# Variants of a minibinder against Flavobacterium ester cyclase

The target was an ester cyclase from Flavobacterium.

Target sequence: MKNEENRSVIQGLYAAINVKDFEYIKTLGHEKSEWFDIPFNSTTIGESSIVASWEKRFTIFPDVTYEIKNLIATDSYVIVQGIERGTHNGTLKLYEKEVEPKGTAIEVGFCDVYYLESGKILKANSNFDVCSLLRQLAA

Starting binder sequence: GLEELLAEMASLEAQIQAVLEKIDASDPDDPEYQKNLKRFFRLNDKFYAVQGKIAKIELAELFGIPPN

Structure prediction before any mutation:
Amino acid sequence: MKNEENRSVIQGLYAAINVKDFEYIKTLGHEKSEWFDIPFNSTTIGESSIVASWEKRFTIFPDVTYEIKNLIATDSYVIVQGIERGTHNGTLKLYEKEVEPKGTAIEVGFCDVYYLESGKILKANSNFDVCSLLRQLAA
Amino acid sequence: GLEELLAEMASLEAQIQAVLEKIDASDPDDPEYQKNLKRFFRLNDKFYAVQGKIAKIELAELFGIPPN
């Protein structure tokens, strides 16, 4: 029951991200929500923390989309493994270095972990395959 | 070195997939359920930490950035 509700919330999140429905995405947040974007060493707090992480991603990859490959929903957690695809068309800042875009198509694995209470995302950890990304951008 | 980090990353990936299969097959009331979730969190954190170390080395090779 709770795991199926949590599954539906997170499936809806990625569907909304893929069409940039930020108004819907905001409804999944809470004033105490924490979002950790691990490769960027970035933490945001608040109802809009969910949106802030994805808005940054769209600045770098304006057409990015997410494909879920595996989704494991529990009564409190949802673990998502999948593929992030897009075109590198904005400045990427990683490890104090800026990588300027050349229009490279990218396809990288990601793993996001969500903690939910009452249909709201209270905590999220976002990770992606930084090594694969950098190799693709250098090619 | 880089070869050791790549081997560690591959080993962690295999362990992550195994523990995810156990979680997916588990009833939430199973006492192993919480242990497997905690193990996944540790493995996942470590996997991406190792990946970050590899990325810093490769930035130096690919983009002329020091590997610190």

Nothing was tested in the lab; all structures and effects on binding were computed predictions.

Variant 1. L59R and F63I, made together in the starting design, ranked far worse. Both positions lay near the end of the binder's second helix, where L59 had rested against target Y95 and L134, and F63 against target V99, L137 and A138. The variant could not be placed reliably on the target, so its contacts were unknown. Putting a charged arginine into a hydrophobic patch was a plausible cause, although the two changes were not separated. The starting design remained the parent.

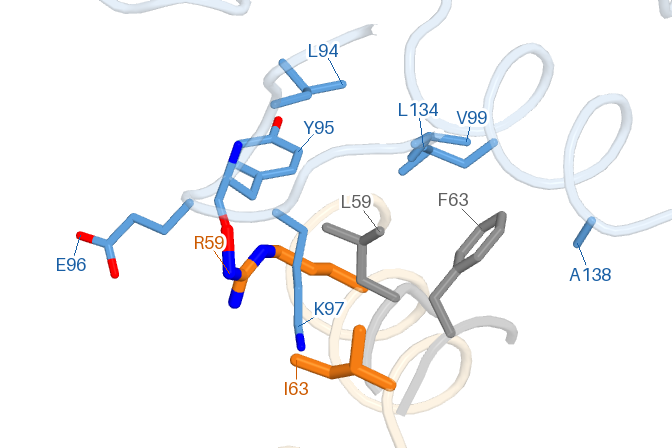
L59R and F63I near target Y95, V99, L134 and A138, with old side chains in gray, new ones in orange and target residues in blue. Dashes in these pictures mark polar contacts in a single prediction; the text follows the consensus of the predictions, so the two can differ.

Variant 2. I65E left predicted binding about where it was. In the loop after the binder's second helix, I65 had leaned on target K97, whereas the glutamate only grazed that lysine. The opposite charges formed no salt bridge, and the isoleucine contact appeared to be worth little. The change was not kept.

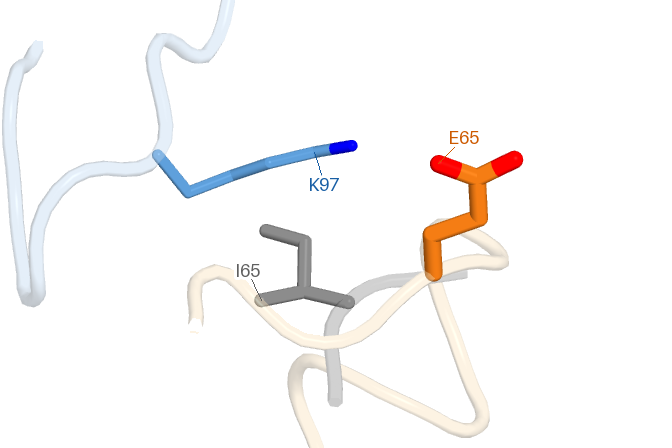
I65E beside target K97.

Variant 3. With L59I, the design ranked about level with the parent. The isoleucine retained the leucine's contacts with target Y95 and L134 and also reached K97. This patch seemed to accept either shape of a medium-sized aliphatic side chain, and the parent kept L59.

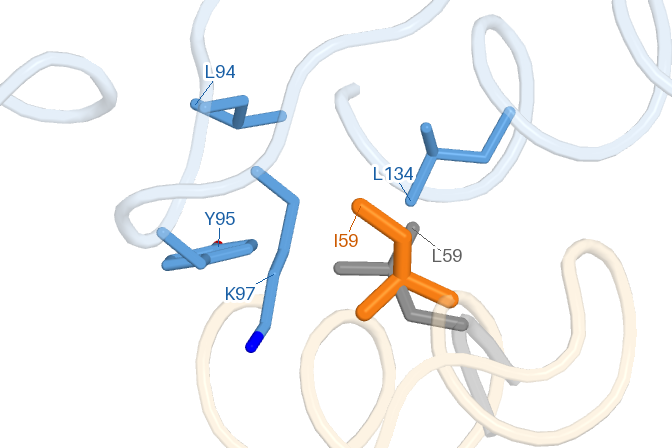
L59I among target L94, Y95, K97 and L134.

Variant 4. The design carrying E58Y and F63Y was predicted to bind more tightly. On the binder's second helix, E58 had formed a salt bridge with target R135; Y58 gave this up and lay across target C131, L134 and R135. Y63 stayed against target V99 and A138, exchanged L137 for L134, and hydrogen-bonded to the backbone of L134 and A138. Elsewhere, binder L37 met target Y77, binder Y48 met target I38, and binder Q51 moved its hydrogen bonding from target D129 and V130 to N127. Broader coverage of the target helix around L134 may have helped, but neither tyrosine could be credited alone. This variant became the parent.

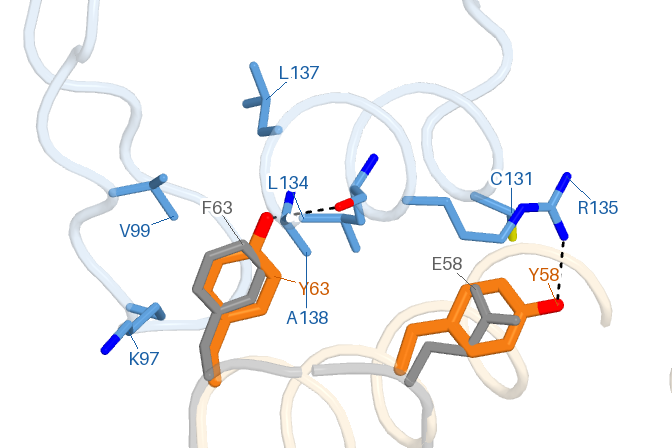
E58Y and F63Y with target V99, C131, L134, R135, L137 and A138.

Variant 5. L20V with G52Y had a large negative effect on predicted binding. In the binder's first helix, L20 had contacted target I72 and I79, while the shorter valine touched I72 and Q81. In the second helix, G52 had scarcely reached target Y95, and the new tyrosine sat against it. Binder I23 also gained a contact with target I72. Either the loss of I79 or crowding by a large ring in place of glycine could have been responsible. Neither change was carried forward.

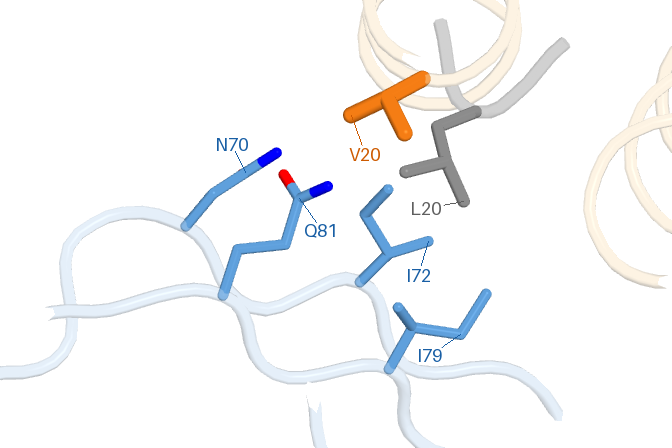
L20V near target N70, I72, I79 and Q81.

Variant 6. L37Y alone was expected to give a much weaker binder. L37, on the second helix, had touched target Y77, and the tyrosine extended this to T74 and I79. Farther along the helix, binder Q51 lost its hydrogen bond to target N127. The larger ring may have shifted how the helix sat, so that wider local contact came with a poorer overall fit. The leucine stayed.

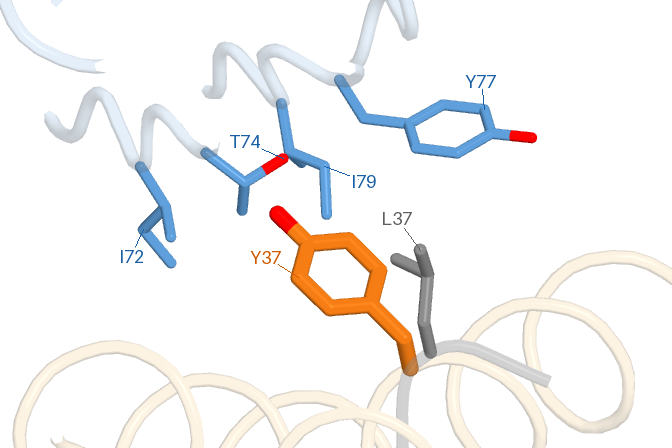
L37Y with target I72, T74, Y77 and I79.

Variant 7. Combining Y33G with L37Y ranked far worse than the parent. Binder Y33, early in the second helix, had lain against target T74 and hydrogen-bonded to it, while glycine made no lasting contact. Y37 touched target T74 and I79 in place of Y77. The bond from binder Q51 to target N127 was lost again, and binder D29 came near the similarly charged target D75. Removing the neighboring ring thus did not rescue L37Y, which could account for the drop by itself. Both changes were dropped.

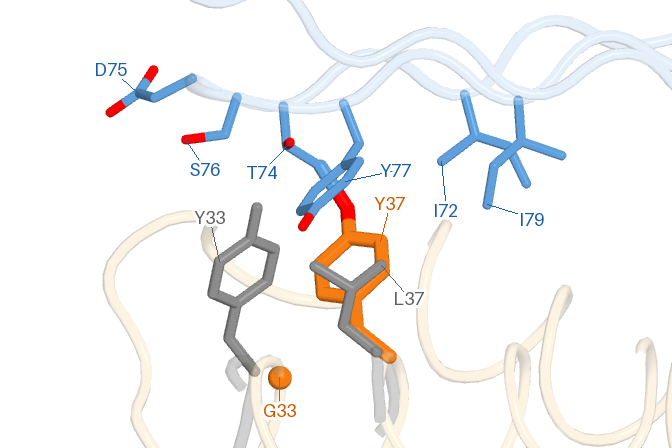
Y33G and L37Y near target T74, D75, Y77 and I79.

Variant 8. For G52V and Y63D together, the predicted effect was roughly neutral. V52 settled against target Y95, which the glycine had only skimmed. D63 lost the tyrosine's hydrophobic contacts and backbone hydrogen bonds and merely brushed target K97. Meanwhile, binder L62 shifted from target R135 to V99, and binder A55 met target V130. Those gains may have offset the losses, or Y63 may have mattered less than its contacts suggested. The parent was unchanged.

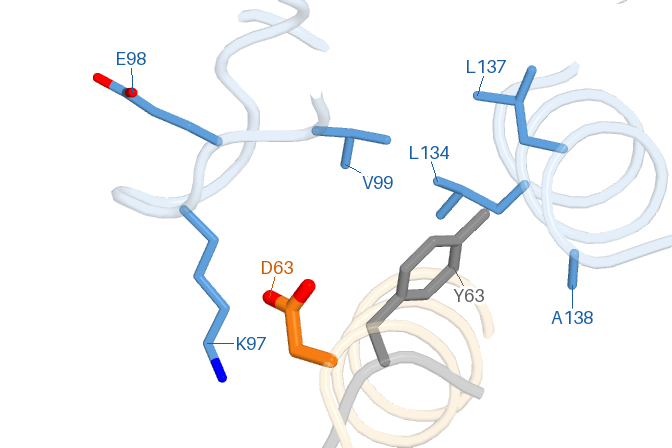
Y63D with target K97, V99, L134, L137 and A138.

Variant 9. F40S and Y48F gave a design predicted to bind much more weakly. Along the binder's second helix, F40 had covered target I79 and V113, and Y48 had lain against target I38 and N127. No dependable bound structure emerged for the variant. Replacing a large hydrophobic ring with a small polar serine was the more drastic change and the likelier cause, but a role for the Y48 hydroxyl could not be excluded. Both original residues were retained.

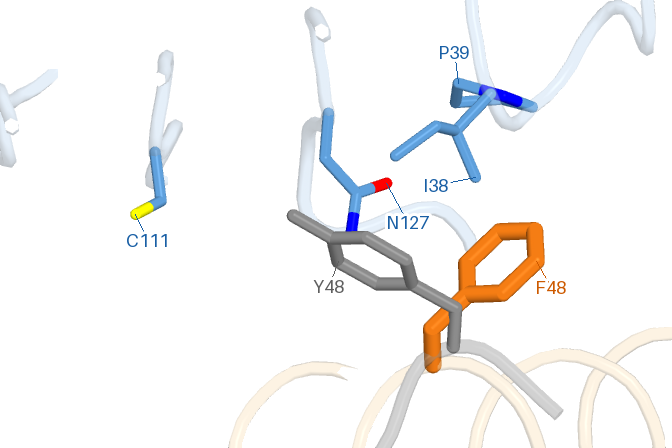
Y48F near target I38, P39, C111 and N127.

Variant 10. Y33L had a positive effect on predicted binding. The leucine gave up the tyrosine's hydrogen bond to target T74 and made only light contact there. Binder I23 picked up target I72, while binder F41 lost target V113. These contacts did not explain the improvement, though the hydrogen bond was evidently dispensable in the model. Y33L joined the parent.

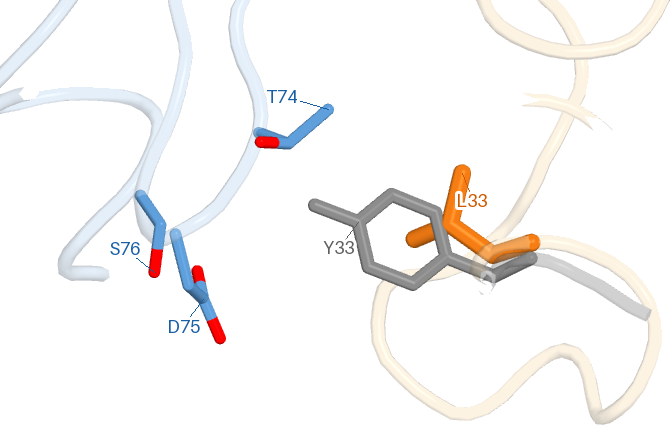
Y33L beside target T74, D75 and S76.

Variant 11. Y58E with Y63L ranked about the same as the parent. E58 recovered its salt bridge with target R135 but did not cover C131 or L134. L63 lay against target K97, leaving the tyrosine's contacts and backbone hydrogen bonds behind. As in variant 8, binder L62 took over target V99 and binder A55 reached target V130; binder L59 also added target L94. Neighboring residues may therefore have made up for the missing rings. The parent kept both tyrosines.

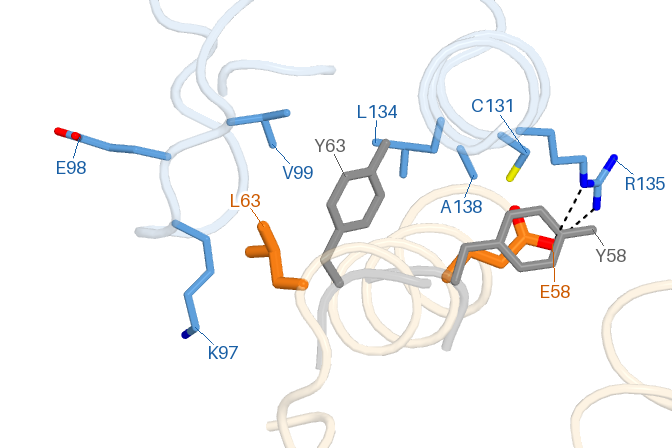
Y58E and Y63L with target K97, V99, C131, L134, R135 and A138.

Variant 12. A much weaker binder was expected from I23N and L59Y. On the first helix, N23 still touched target I72, but offered a polar amide to a hydrophobic side chain. Y59 kept target Y95 and K97 and hydrogen-bonded to the K97 backbone, yet lost L134. Binder Y63 also lost its bond to the backbone of target L134, and binder E13 approached the like charge of target D129. Together with variants 1 and 3, this suggested that position 59 suited a compact aliphatic residue, although I23N may have shared the blame. Neither change was adopted.

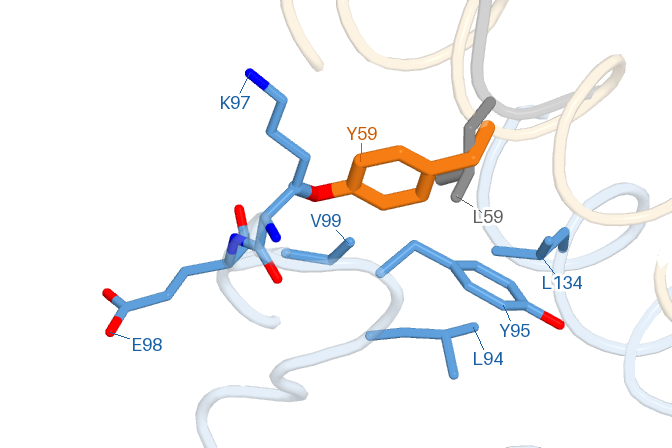
L59Y among target L94, Y95, K97, V99 and L134.

Variant 13. I65E, made this time in the parent carrying L33, Y58 and Y63, made no clear difference to predicted binding. Here the glutamate replaced the isoleucine's contact with a salt bridge to target K97, and binder E61 formed another with target R135. Binder Y63, however, lost target V99 and its hydrogen bond to L134. Salt bridges at the rim of an interface often add little because water competes for the charges, which could have applied here. I65 was retained.

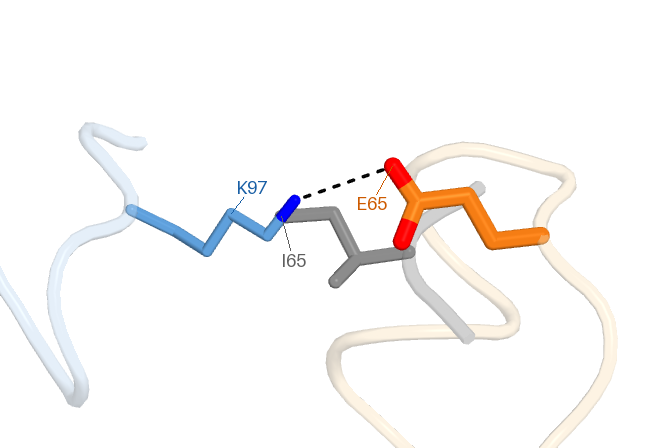
I65E and target K97.

Variant 14. N44Q together with Y63L ranked better. Midway along the second helix, N44 had just reached target V113, and the longer glutamine lightly touched C111, V113 and N125. L63 again traded the tyrosine's contacts for target K97, with binder L62 moving onto target V99 and binder A55 onto target V130. Binder F41 regained target V113. Variant 11 had included Y63L without a gain, so the advantage may have come from Q44, from keeping Y58 alongside L63, or from both. The two changes entered the parent.

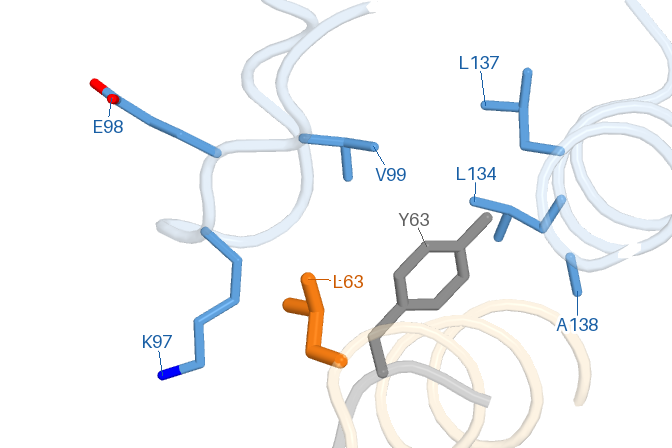
Y63L near target K97, V99, L134, L137 and A138.

Variant 15. With Q44F and L62P, the design was predicted to bind more weakly. F44 made firmer contact than the glutamine, against target I38, C111 and V113. L62 had sat among target V99, L137 and A138, and the proline held none of them. Binder Q17 also lost its hydrogen bond to target Q81, and binder L37 and A55 lost target Y77 and V130, respectively. Proline probably hurt by vacating a hydrophobic site and disturbing the end of the second helix, but the separate effect of F44 was unknown. The variant was set aside.

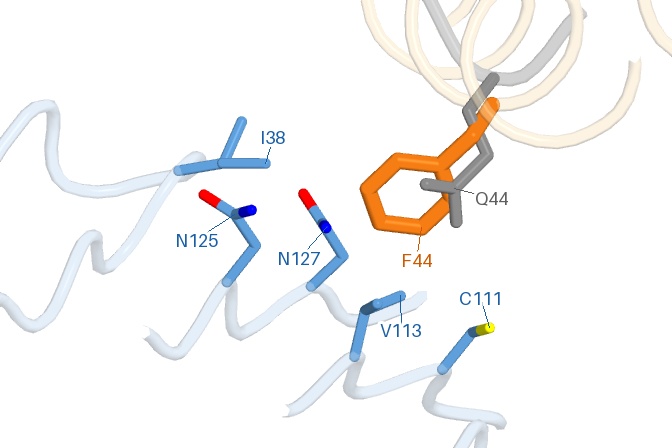
Q44F with target I38, C111, V113, N125 and N127.

Variant 16. The predicted effect of D24L with L62K was strongly negative. On the first helix, L24 kept the aspartate's contact with target I72 and added N70. K62 left target V99 and L137 and only skirted A138. Binder L20, F40 and A55 lost hydrophobic contacts as well, and binder E13 again neared target D129. As in variant 15, the decline accompanied the removal of L62, suggesting that this patch needed a nonpolar side chain, though neither variant isolated it. The parent stood.

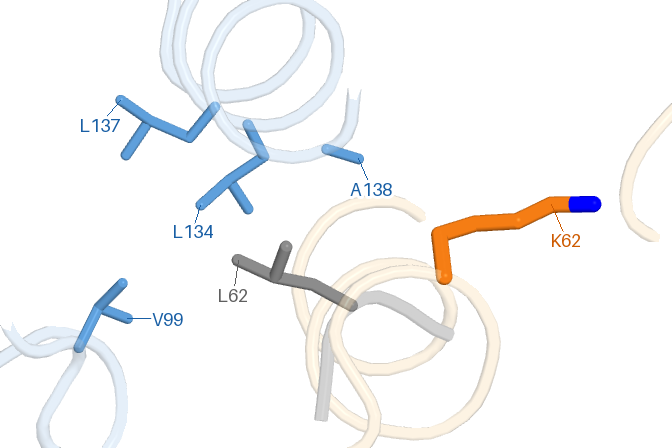
L62K beside target V99, L134, L137 and A138.

Variant 17. L20V by itself ranked about even with the parent. The valine held on to target I72 and gave up I79 at little apparent cost. This pointed to G52Y as the likelier source of the drop in variant 5, with the caveat that the parents differed. L20 was kept.

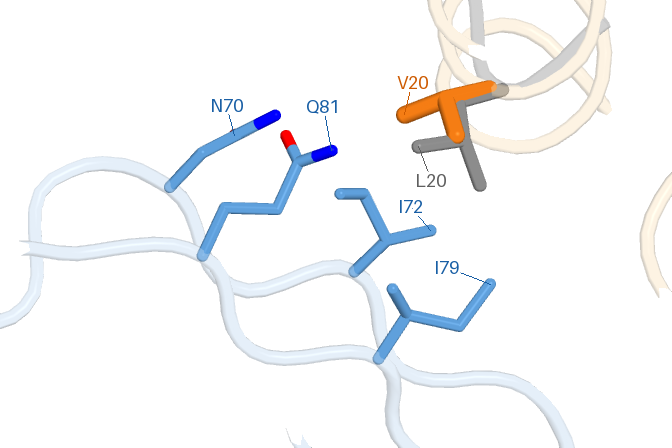
L20V with target N70, I72, I79 and Q81.

The best design was variant 14, which differed from the start by Y33L, N44Q, E58Y and F63L. It ranked far better than the starting design, and its interface was predicted with confidence.

Final binder sequence: GLEELLAEMASLEAQIQAVLEKIDASDPDDPELQKNLKRFFRLQDKFYAVQGKIAKIYLAELLGIPPN

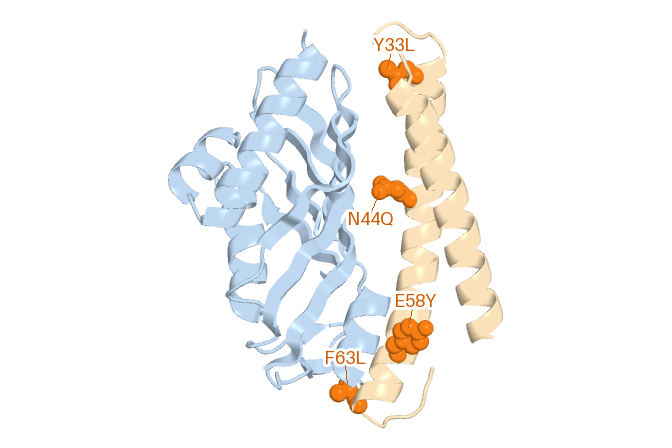
The final complex, with the target in pale blue, the binder in pale orange and the side chains that differ from the start as orange spheres.

Overall, the predictions favored a binder that laid a long, mostly hydrophobic helical face across this target. At one end, binder L37, F40 and F41 covered target Y77, I79 and V113, and leucine was preferred to tyrosine at position 33, beside target T74. The first helix supported this region through L20 and D24 on target I72 and a hydrogen bond from Q17 to target Q81. In the middle, binder Y48 met target I38 and N127, and binder Q51 hydrogen-bonded to N127. At the other end, the models favored aliphatic side chains at binder positions 59 (leucine or isoleucine, against target Y95 and L134) and 62 (leucine, against target V99, L137 and A138). Binder Q44 and Y58 belonged to the best combination, although neither was tested alone.

Binder positions 63 and 65 were more forgiving, and added hydrogen bonds or salt bridges were no reliable guide to rank. The clearest thing to avoid was tyrosine at position 37. With less certainty, because the changes came in pairs, the predictions also disfavored a large ring at 52, a small polar residue at 40, arginine or tyrosine at 59, and lysine or proline at 62.